Swapping side chains on an antibody against a bacterial ferredoxin domain

The starting design was an antibody Fv, a pair of heavy and light variable domains, modelled against a bacterial (2Fe-2S) ferredoxin domain-containing protein. All structures and effects on binding here were computational calls, and none was measured.

Target: MTTDRQVIVCQYVNCRGNGSEQVLAAFQSQTISGVTVVASGCQGQCNMGPTVRVLPDEIWYCRVKPEDVPAIVTQHLQAGQPVDRLLHPRFHPRA

Starting design: VH: QVQLVQSGAEVKKPGASVKVSCKASGYTFTRYGLSWVRQAPGQGLEWMGWITAADGETNYAQKLQGRVTMTTDTSTSTAYMELRSLRSDDTAVYYCARLKPRPPGGFELWGRGTLVTVSS VL: DIQMTQSPSSVSASVGDRVTITCRASQGIIKYLAWYQQKPGKAPKLLIYAASSLQSGVPSRFSGSGSGTDFTLTISSLQPEDFATYYCQQYLLSPYTFGGGTKVEIK

Modelled complex:
Amino acid sequence: MTTDRQVIVCQYVNCRGNGSEQVLAAFQSQTISGVTVVASGCQGQCNMGPTVRVLPDEIWYCRVKPEDVPAIVTQHLQAGQPVDRLLHPRFHPRA
Amino acid sequence: QVQLVQSGAEVKKPGASVKVSCKASGYTFTRYGLSWVRQAPGQGLEWMGWITAADGETNYAQKLQGRVTMTTDTSTSTAYMELRSLRSDDTAVYYCARLKPRPPGGFELWGRGTLVTVSS
Amino acid sequence: DIQMTQSPSSVSASVGDRVTITCRASQGIIKYLAWYQQKPGKAPKLLIYAASSLQSGVPSRFSGSGSGTDFTLTISSLQPEDFATYYCQQYLLSPYTFGGGTKVEIK
Repeated sequence: MTTDRQVIVCQYVNCRGNGSEQVLAAFQSQTISGVTVVASGCQGQCNMGPTVRVLPDEIWYCRVKPEDVPAIVTQHLQAGQPVDRLLHPRFHPRA
Repeated sequence: QVQLVQSGAEVKKPGASVKVSCKASGYTFTRYGLSWVRQAPGQGLEWMGWITAADGETNYAQKLQGRVTMTTDTSTSTAYMELRSLRSDDTAVYYCARLKPRPPGGFELWGRGTLVTVSS
Repeated sequence: DIQMTQSPSSVSASVGDRVTITCRASQGIIKYLAWYQQKPGKAPKLLIYAASSLQSGVPSRFSGSGSGTDFTLTISSLQPEDFATYYCQQYLLSPYTFGGGTKVEIK
């Protein structure tokens, strides 16, 4: 089964100021079948940085720290359950 | 063969606890999450919570928070769900189910269910 | 919590009929929508995932459509083994709530 999933880590100036380089490195240190980790420019959400988006899942994470990366890998990318505490409130509101 | 084998039916009194087991076989237990879903007689399905086998992380339905504990034993590939302070409206069939993970796609594998009857 | 409103609650139909069941989420769930079939005394069986993807081993007469908030399960030509209760479920945000069910009965 081929799953072309991308983990998109924002590397724009505001996200880098909040540690997104370390977040990108943490994802790159993981080997995850069918997942490509990519850097991106501004996604319009840098005030909530570091932001991470997973496609085609259409899941947005915000305020991601390097220590959150293992949870995203194991719970979301491997086990299929988005990490609730990291979900971006603008894209994934809770009533 | 890929399967989830649940423990047998239980009869409990109000105020007691029940612990239902779900043994996985035929797949790598730590690569998946498991959910528990219950169904009262004649009623619909109610999601109770999930556990990620690899790291033991749990997420419980808020209405059950404080009464439910979900655990795993990776050495035996077995998940457990304990429900405490039982009430008569906890009478239900309790299922364990495995989410299709890559990409996420619903519960593709289910146990047969465990009937828990709570009666005075 | 995301409420899943399923309609109708029951359908009376004959073999060969086209049956349509709808499910509405109280907020957008993208395509994180599954459909299950359940027969008495049995565990649910996954039919459709990701709103429209057919689970392996499920007959092609079952199809799903929709995205966002409005979803549909269609059985194109009802067979005797399709008389069952059908549930939708969202799996985007916990709790992973189910619809109330639709019982498909013999007319």

Numbering is sequential along each chain, and residues labelled heavy or light belong to the antibody. The heavy chain sat against the target's Thr74 to Gln81 stretch, a helix and the loop after it, with CDR-H2 around Gln75 and CDR-H3 over Gln78, Ala79 and Gly80. On the light chain, CDR-L1 reached target Asp57, Glu58 and Pro93, while CDR-L3 met Gln81 and Asp84. Each variant was compared with the parent sequence, meaning the best design up to that point.

The first swap was heavy Leu99Val, at a CDR-H3 leucine that rested on target Gly80. Leu99Val was expected to lower affinity sharply, and the variant could not be placed reliably on the target. Glycine has no side chain to meet a partner halfway, so the shorter valine may have failed to reach it.

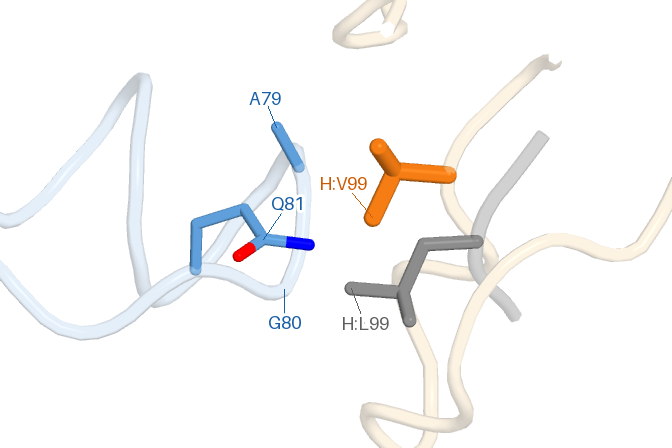
Heavy Leu99Val near target Ala79, Gly80 and Gln81, with the old side chain in gray, the new one in orange and target residues in blue. Only one of the repeated predictions is pictured each time, with dashes for its possible hydrogen bonds; only those that persist from model to model count as bonds in the text.

In heavy Pro101Val/Arg102Gly with light Leu93Val, the proline had lain against target Ala79, the arginine had hydrogen-bonded to the Gln78 backbone, and the leucine had grazed Leu87 and Pro93. The variant was predicted to bind far less strongly, with no dependable binding mode. Losing a proline and gaining a glycine could have loosened CDR-H3, though no single swap could be blamed.

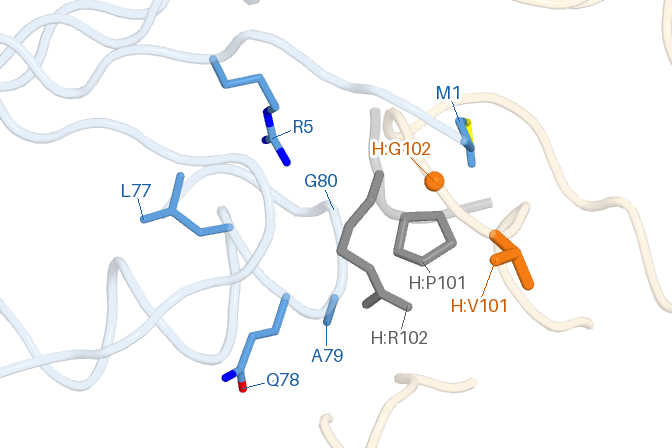
Heavy Arg102Gly and Pro101Val overlaid on the parent's pose, near target Arg5, Gln78 and Ala79.

Heavy Arg31Gln/Tyr32Phe/Arg102Ala changed two CDR-H1 residues at the fringe of target Ala79, along with the arginine bonded to Gln78. As a result, predicted affinity fell steeply, and the complex was left uncertain. Arg102 was a reasonable suspect, since it had made the firmest contact of the three.

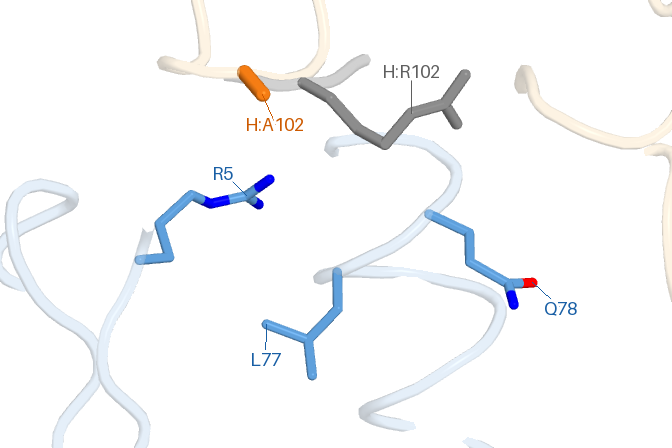
Heavy Arg102Ala beside target Arg5, Leu77 and Gln78.

Next came heavy Trp50Ser/Pro104Glu with light Gln27Lys. Trp50 had covered target Gln75 and Gln81 and hydrogen-bonded to the latter, Pro104 had sat on Gly80, and Gln27 had bonded to the Pro93 backbone. These swaps were expected to cut affinity heavily, and no trustworthy pose emerged. Serine offers little of tryptophan's broad surface, and glutamate may have brought an unpaired charge close to Gly80.

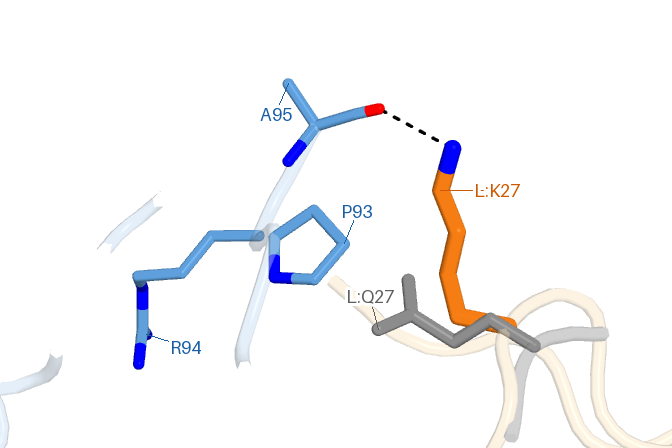
Light Gln27Lys beside target Pro93, Arg94 and Ala95.

Heavy Pro103Glu with light Ser94Asn/Tyr96Arg replaced a proline that brushed target Met1 and Thr3, a serine hydrogen-bonded to Asp84, and a tyrosine lying against Gln81. This variant probably bound much less strongly, according to a prediction that left its position unresolved. Disturbing both CDR-L3 contacts at once could have been responsible.

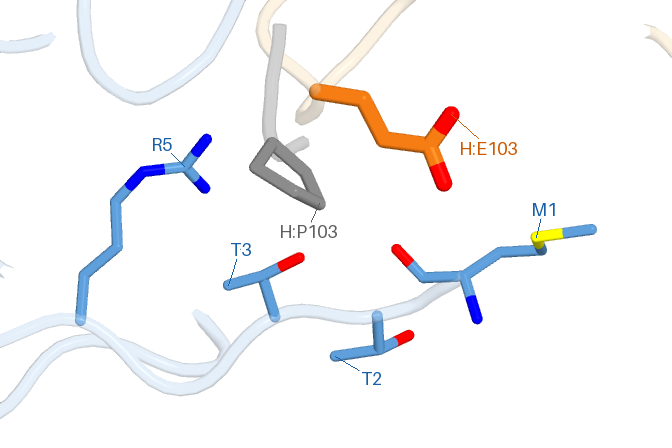
Heavy Pro103Glu near target Met1, Thr2, Thr3 and Arg5.

Heavy Asn59Tyr/Pro103Lys with light Tyr96Phe revisited that proline and tyrosine, and also replaced an asparagine hydrogen-bonded to target Asp84. Computed affinity dropped a long way, without a credible complex to inspect. Phenylalanine kept the ring at light 96, but the lost hydroxyl, the added bulk near Asp84 or the missing proline might each have mattered.

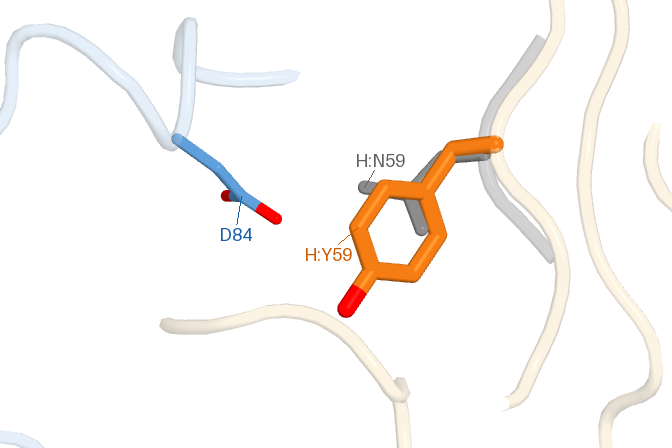
Heavy Asn59Tyr overlaid on the parent's pose, next to target Asp84.

Heavy Pro103Phe was then combined with light Tyr32Trp/Tyr96Ser. Besides the contacts of Pro103 near the target's N-terminus and Tyr96 at Gln81, this involved light Tyr32, which leaned on Asp57 and hydrogen-bonded to its backbone. The combination was expected to weaken binding greatly, and it found no settled placement. Tryptophan perhaps could not reproduce the tyrosine's bond, while serine removed the ring beside Gln81.

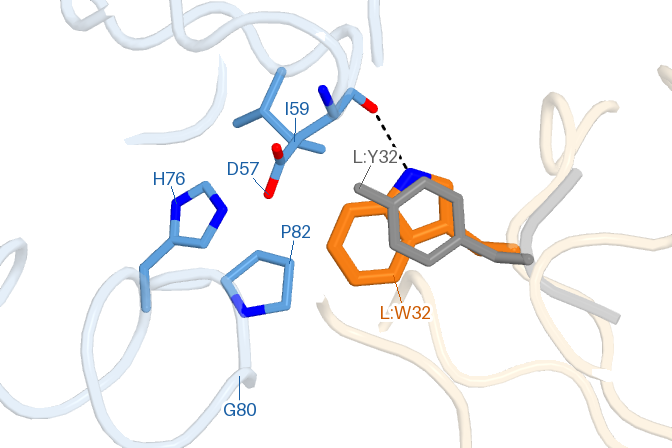
Light Tyr32Trp among target Asp57, Ile59, His76, Gly80 and Pro82.

Light Ile30Tyr enlarged a CDR-L1 residue that touched target Glu58. The variant was predicted to bind less strongly. The tyrosine kept Glu58, reached His92 and hydrogen-bonded to the Phe91 backbone, but heavy Asp55 lost its bond to target Thr74. The larger ring may have nudged the whole antibody, so that local gains came at a cost elsewhere.

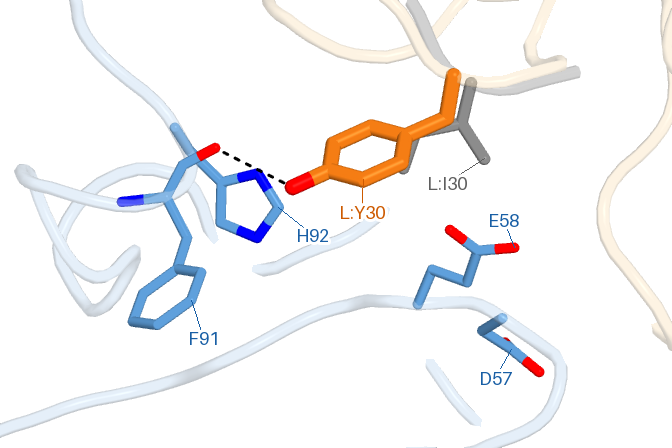
Light Ile30Tyr with target Asp57, Glu58, Phe91 and His92.

Heavy Pro101Gln/Arg102Tyr with light Tyr96Gln altered the residues contacting target Ala79, Gln78 and Gln81, respectively. With these swaps, modelled affinity decreased severely and the docking became unreliable. Small and aromatic replacements for Arg102 had now both appeared in poor variants, though always alongside other changes.

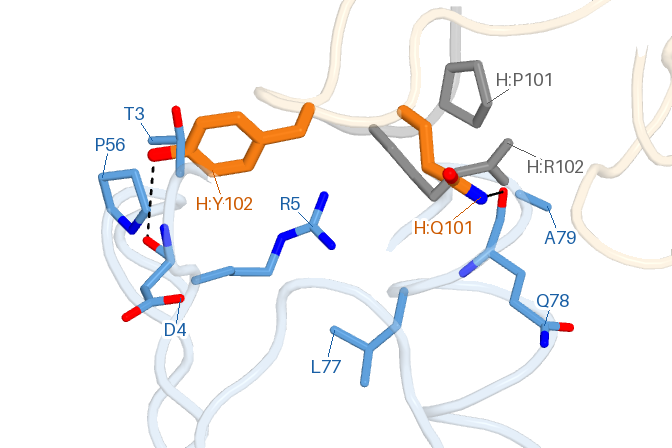
Heavy Arg102Tyr and Pro101Gln near target Arg5, Pro56, Gln78 and Ala79.

In heavy Tyr32Val/Asp55Asn with light Ser94Gly, the tyrosine had only skimmed target Ala79, while the aspartate and serine had hydrogen-bonded to Thr74 and Asp84. The swaps were expected to reduce affinity drastically, and no convincing arrangement was found. Glycine has no hydroxyl to offer Asp84, which could account for part of the loss.

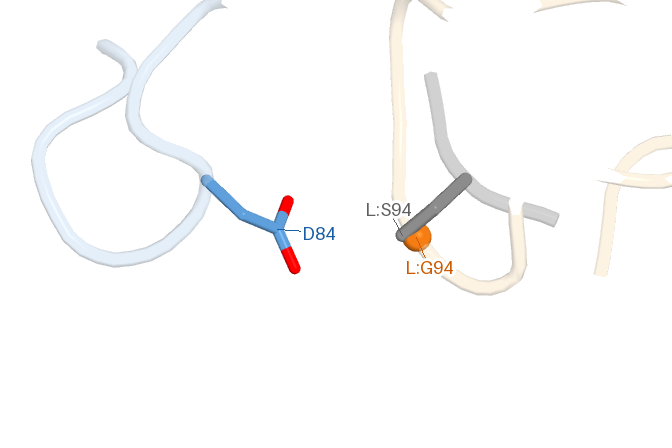
Light Ser94Gly opposite target Asp84.

Heavy Arg31Asp/Thr52Asn came with light Tyr91Ile. Arg31 had lightly touched target Gln78 and Ala79, Thr52 had rested on Gln75, and Tyr91 had no consistent contact. The variant was computed to bind less strongly. Asp31 stayed peripheral, Ile91 stayed out of contact, and Asn52 only grazed Thr74 and Gln75. CDR-H3 gained backbone bonds to Gly80 and Thr3 and a contact with His76, but its prolines lost their close fit on Ala79 and Gly80. That snug fit may have been worth more than the new bonds.

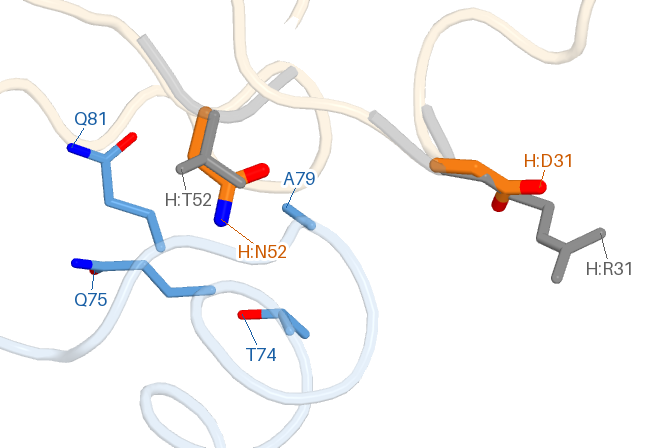
Heavy Thr52Asn and Arg31Asp with target Thr74, Gln75, Ala79 and Gln81.

Heavy Ser35His with light Tyr32Arg/Leu92Phe changed a serine with no stable target contact, the tyrosine at Asp57, and a leucine just within reach of Ile59 and Pro82. Predicted affinity decreased sharply, leaving the binding mode unclear. Arginine might seem a natural partner for Asp57, but the tyrosine's bond had been to the backbone, and the two bulkier swaps could also have caused crowding.

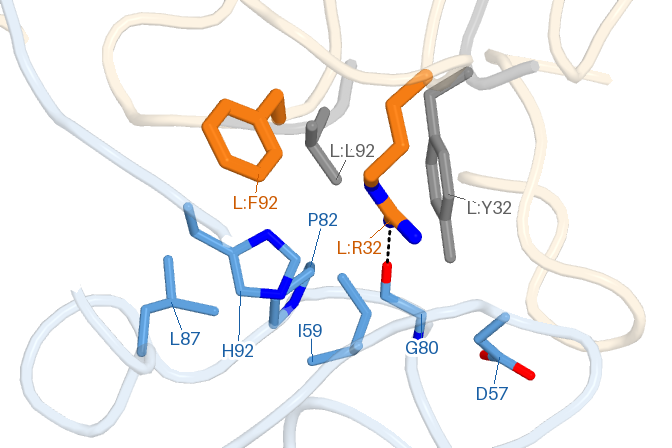
Light Tyr32Arg and Leu92Phe near target Asp57, Ile59, Pro82 and Leu87.

Heavy Arg31Gly, on its own, removed the side chain at the edge of target Gln78 and Ala79. It was expected to raise affinity, and this variant became the parent sequence. Gly31 remained marginal, while heavy Asp55 traded its hydrogen bond with Thr74 for simple contact. Those changes did not explain the gain, though glycine may have let CDR-H1 relax.

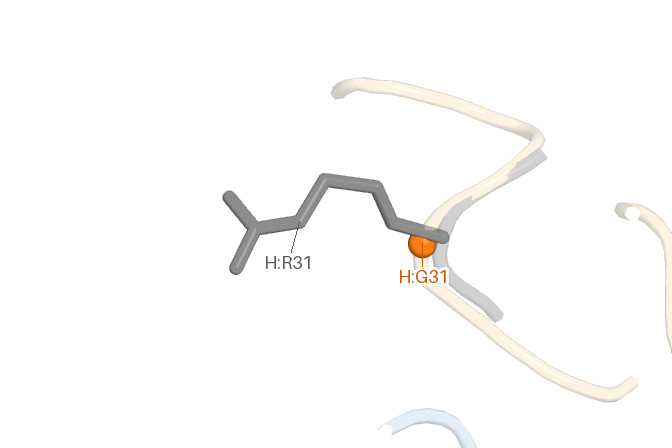
Heavy Arg31Gly, with no target residue close enough to be drawn.

On that background, heavy Glu57Leu replaced a CDR-H2 glutamate lying against target Gln75. The variant was predicted to bind far less strongly and could not be docked with any certainty. Since the swap stood alone, this position apparently suited a charged, polar side chain better than a greasy one of similar size.

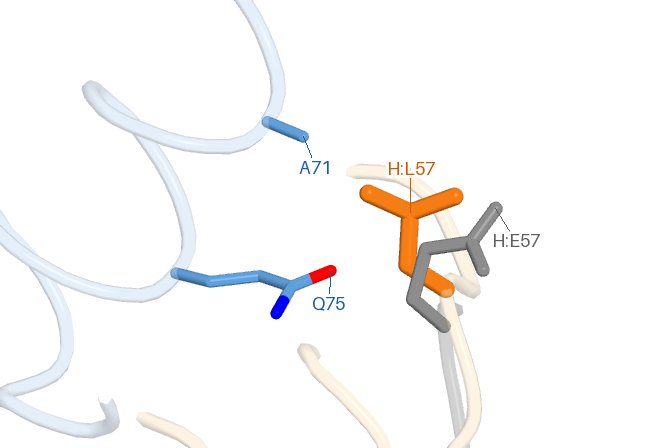
Heavy Glu57Leu near target Ala71 and Gln75.

Heavy Thr52Leu with light Gln27Val/Ser94Leu put hydrophobic residues where threonine had touched target Gln75, glutamine had bonded to the Pro93 backbone, and serine had bonded to Asp84. As a result, computed affinity fell greatly. Leu52 kept Gln75, Val27 met Ala95, Leu94 pressed against Gln81 and Asp84, and light Tyr32 picked up Ile59. Heavy Asp55 and Glu57 lost their contacts with Thr74 and Gln75, and both light 94 and heavy Asn59 stopped bonding to Asp84. Covering that carboxylate while stripping away its partners was a plausible penalty.

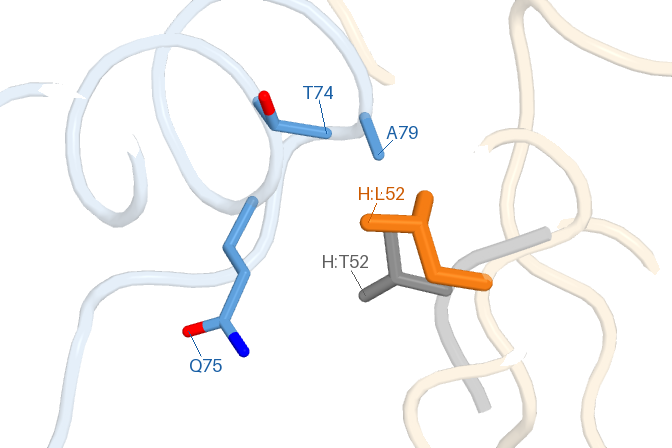
Heavy Thr52Leu beside target Thr74, Gln75 and Ala79.

Heavy Thr52Gly/Ala54Gly with light Tyr32His affected the threonine on target Gln75, an alanine grazing Thr74, and the tyrosine bonded to the Asp57 backbone. These swaps were expected to lower affinity steeply, and the pose was too uncertain to read. The glycines may have slackened CDR-H2, and histidine may have been too short to make the bond.

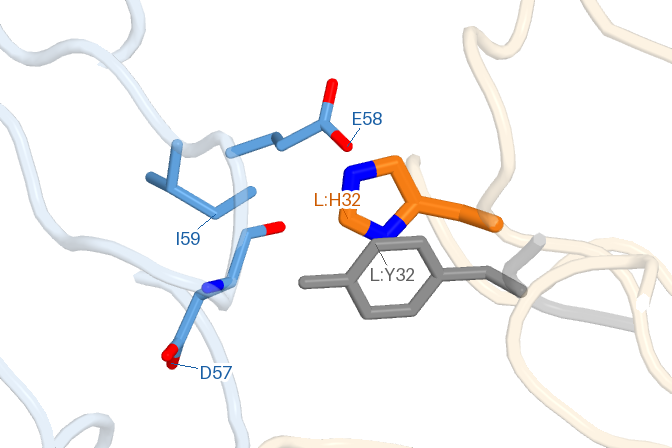
Light Tyr32His next to target Asp57, Glu58 and Ile59.

Heavy Thr52Leu and light Gln27Val, at the positions facing target Gln75 and Pro93, returned with light Ile30Val, which trimmed the residue touching Glu58. This variant was predicted to bind more strongly, and it became the parent sequence. Leu52 spanned Thr74 and Gln75, Val27 lay along Pro93, Arg94 and Ala95, and Val30 kept Glu58. Light Lys31 gained a salt bridge with Glu58 and a bond to the Pro56 backbone, and light Tyr32 reached Ile59.

The contacts from heavy Asp55, Glu57 and Asn59 were lost here too, so their loss alone could not explain the earlier result with Ser94Leu. Keeping Ser94 on Asp84, making room in CDR-L1 with Val30, or both, probably made the difference.

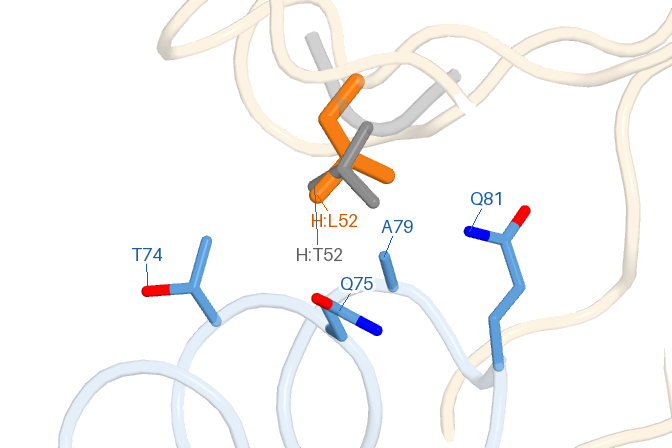
Heavy Thr52Leu with target Thr74, Gln75, Ala79 and Gln81.

Heavy Asn59Leu with light Tyr32Asp/Tyr96Thr replaced an asparagine now only brushing target Asp84, the tyrosine at Asp57 and Ile59, and the tyrosine on Gln81. Predicted affinity dropped heavily, and no reliable complex formed in the model. Both rings were gone, and the new aspartate may have been repelled by Asp57 and Glu58.

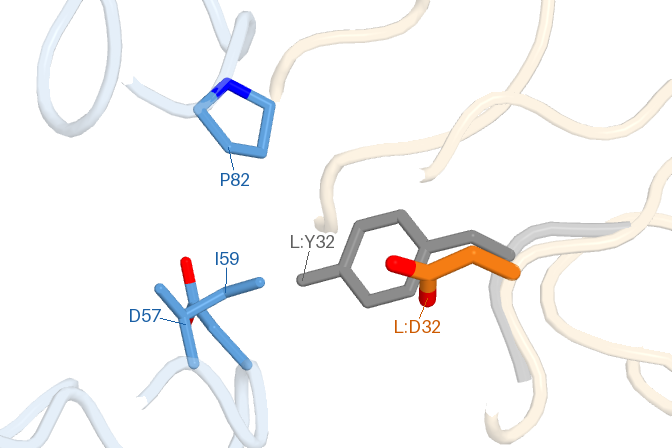
Light Tyr32Asp overlaid on the parent's pose, near target Asp57, Ile59 and Pro82.

The best design overall carried heavy Arg31Gly/Thr52Leu and light Gln27Val/Ile30Val. It was predicted to bind far better than the starting design, although its modelled interface was only moderately certain.

Final design: VH: QVQLVQSGAEVKKPGASVKVSCKASGYTFTGYGLSWVRQAPGQGLEWMGWILAADGETNYAQKLQGRVTMTTDTSTSTAYMELRSLRSDDTAVYYCARLKPRPPGGFELWGRGTLVTVSS VL: DIQMTQSPSSVSASVGDRVTITCRASVGIVKYLAWYQQKPGKAPKLLIYAASSLQSGVPSRFSGSGSGTDFTLTISSLQPEDFATYYCQQYLLSPYTFGGGTKVEIK

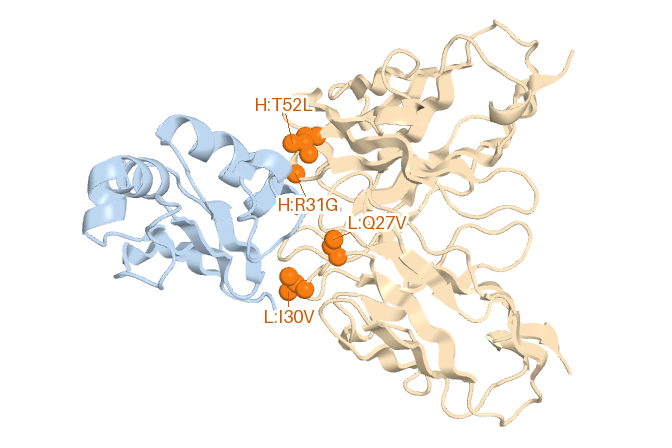
The whole final complex, with the target in pale blue, the antibody in pale orange and side chains that differ from the start as orange spheres.

For this target, the predictions favored close, largely nonpolar cover of the Thr74 to Gln81 stretch: heavy Trp50 and Leu52 around Gln75, heavy Leu99 and the prolines at 101 and 104 over Ala79 and Gly80, and light Tyr96 on Gln81. Around it they favored well-placed polar partners, with heavy Arg102 bonding to the Gln78 backbone, light Tyr32 to the Asp57 backbone, light Lys31 pairing with Glu58 and light Ser94 with Asp84. At the edges, they favored glycine at heavy 31 and, as part of a combination, valines at light 27 and 30, with light Leu93 against target Asp84, Leu87 and Arg94.

The clearest things to avoid, each tested alone, were valine at heavy 99, leucine at heavy 57 and tyrosine at light 30. Every variant that replaced heavy Arg102 or light Tyr32, Ser94 or Tyr96 was also predicted to be far weaker, though always with other swaps present. On balance, the predictions favored preserving those contacts and refining the rim, and extra hydrogen bonds did not by themselves make a better design.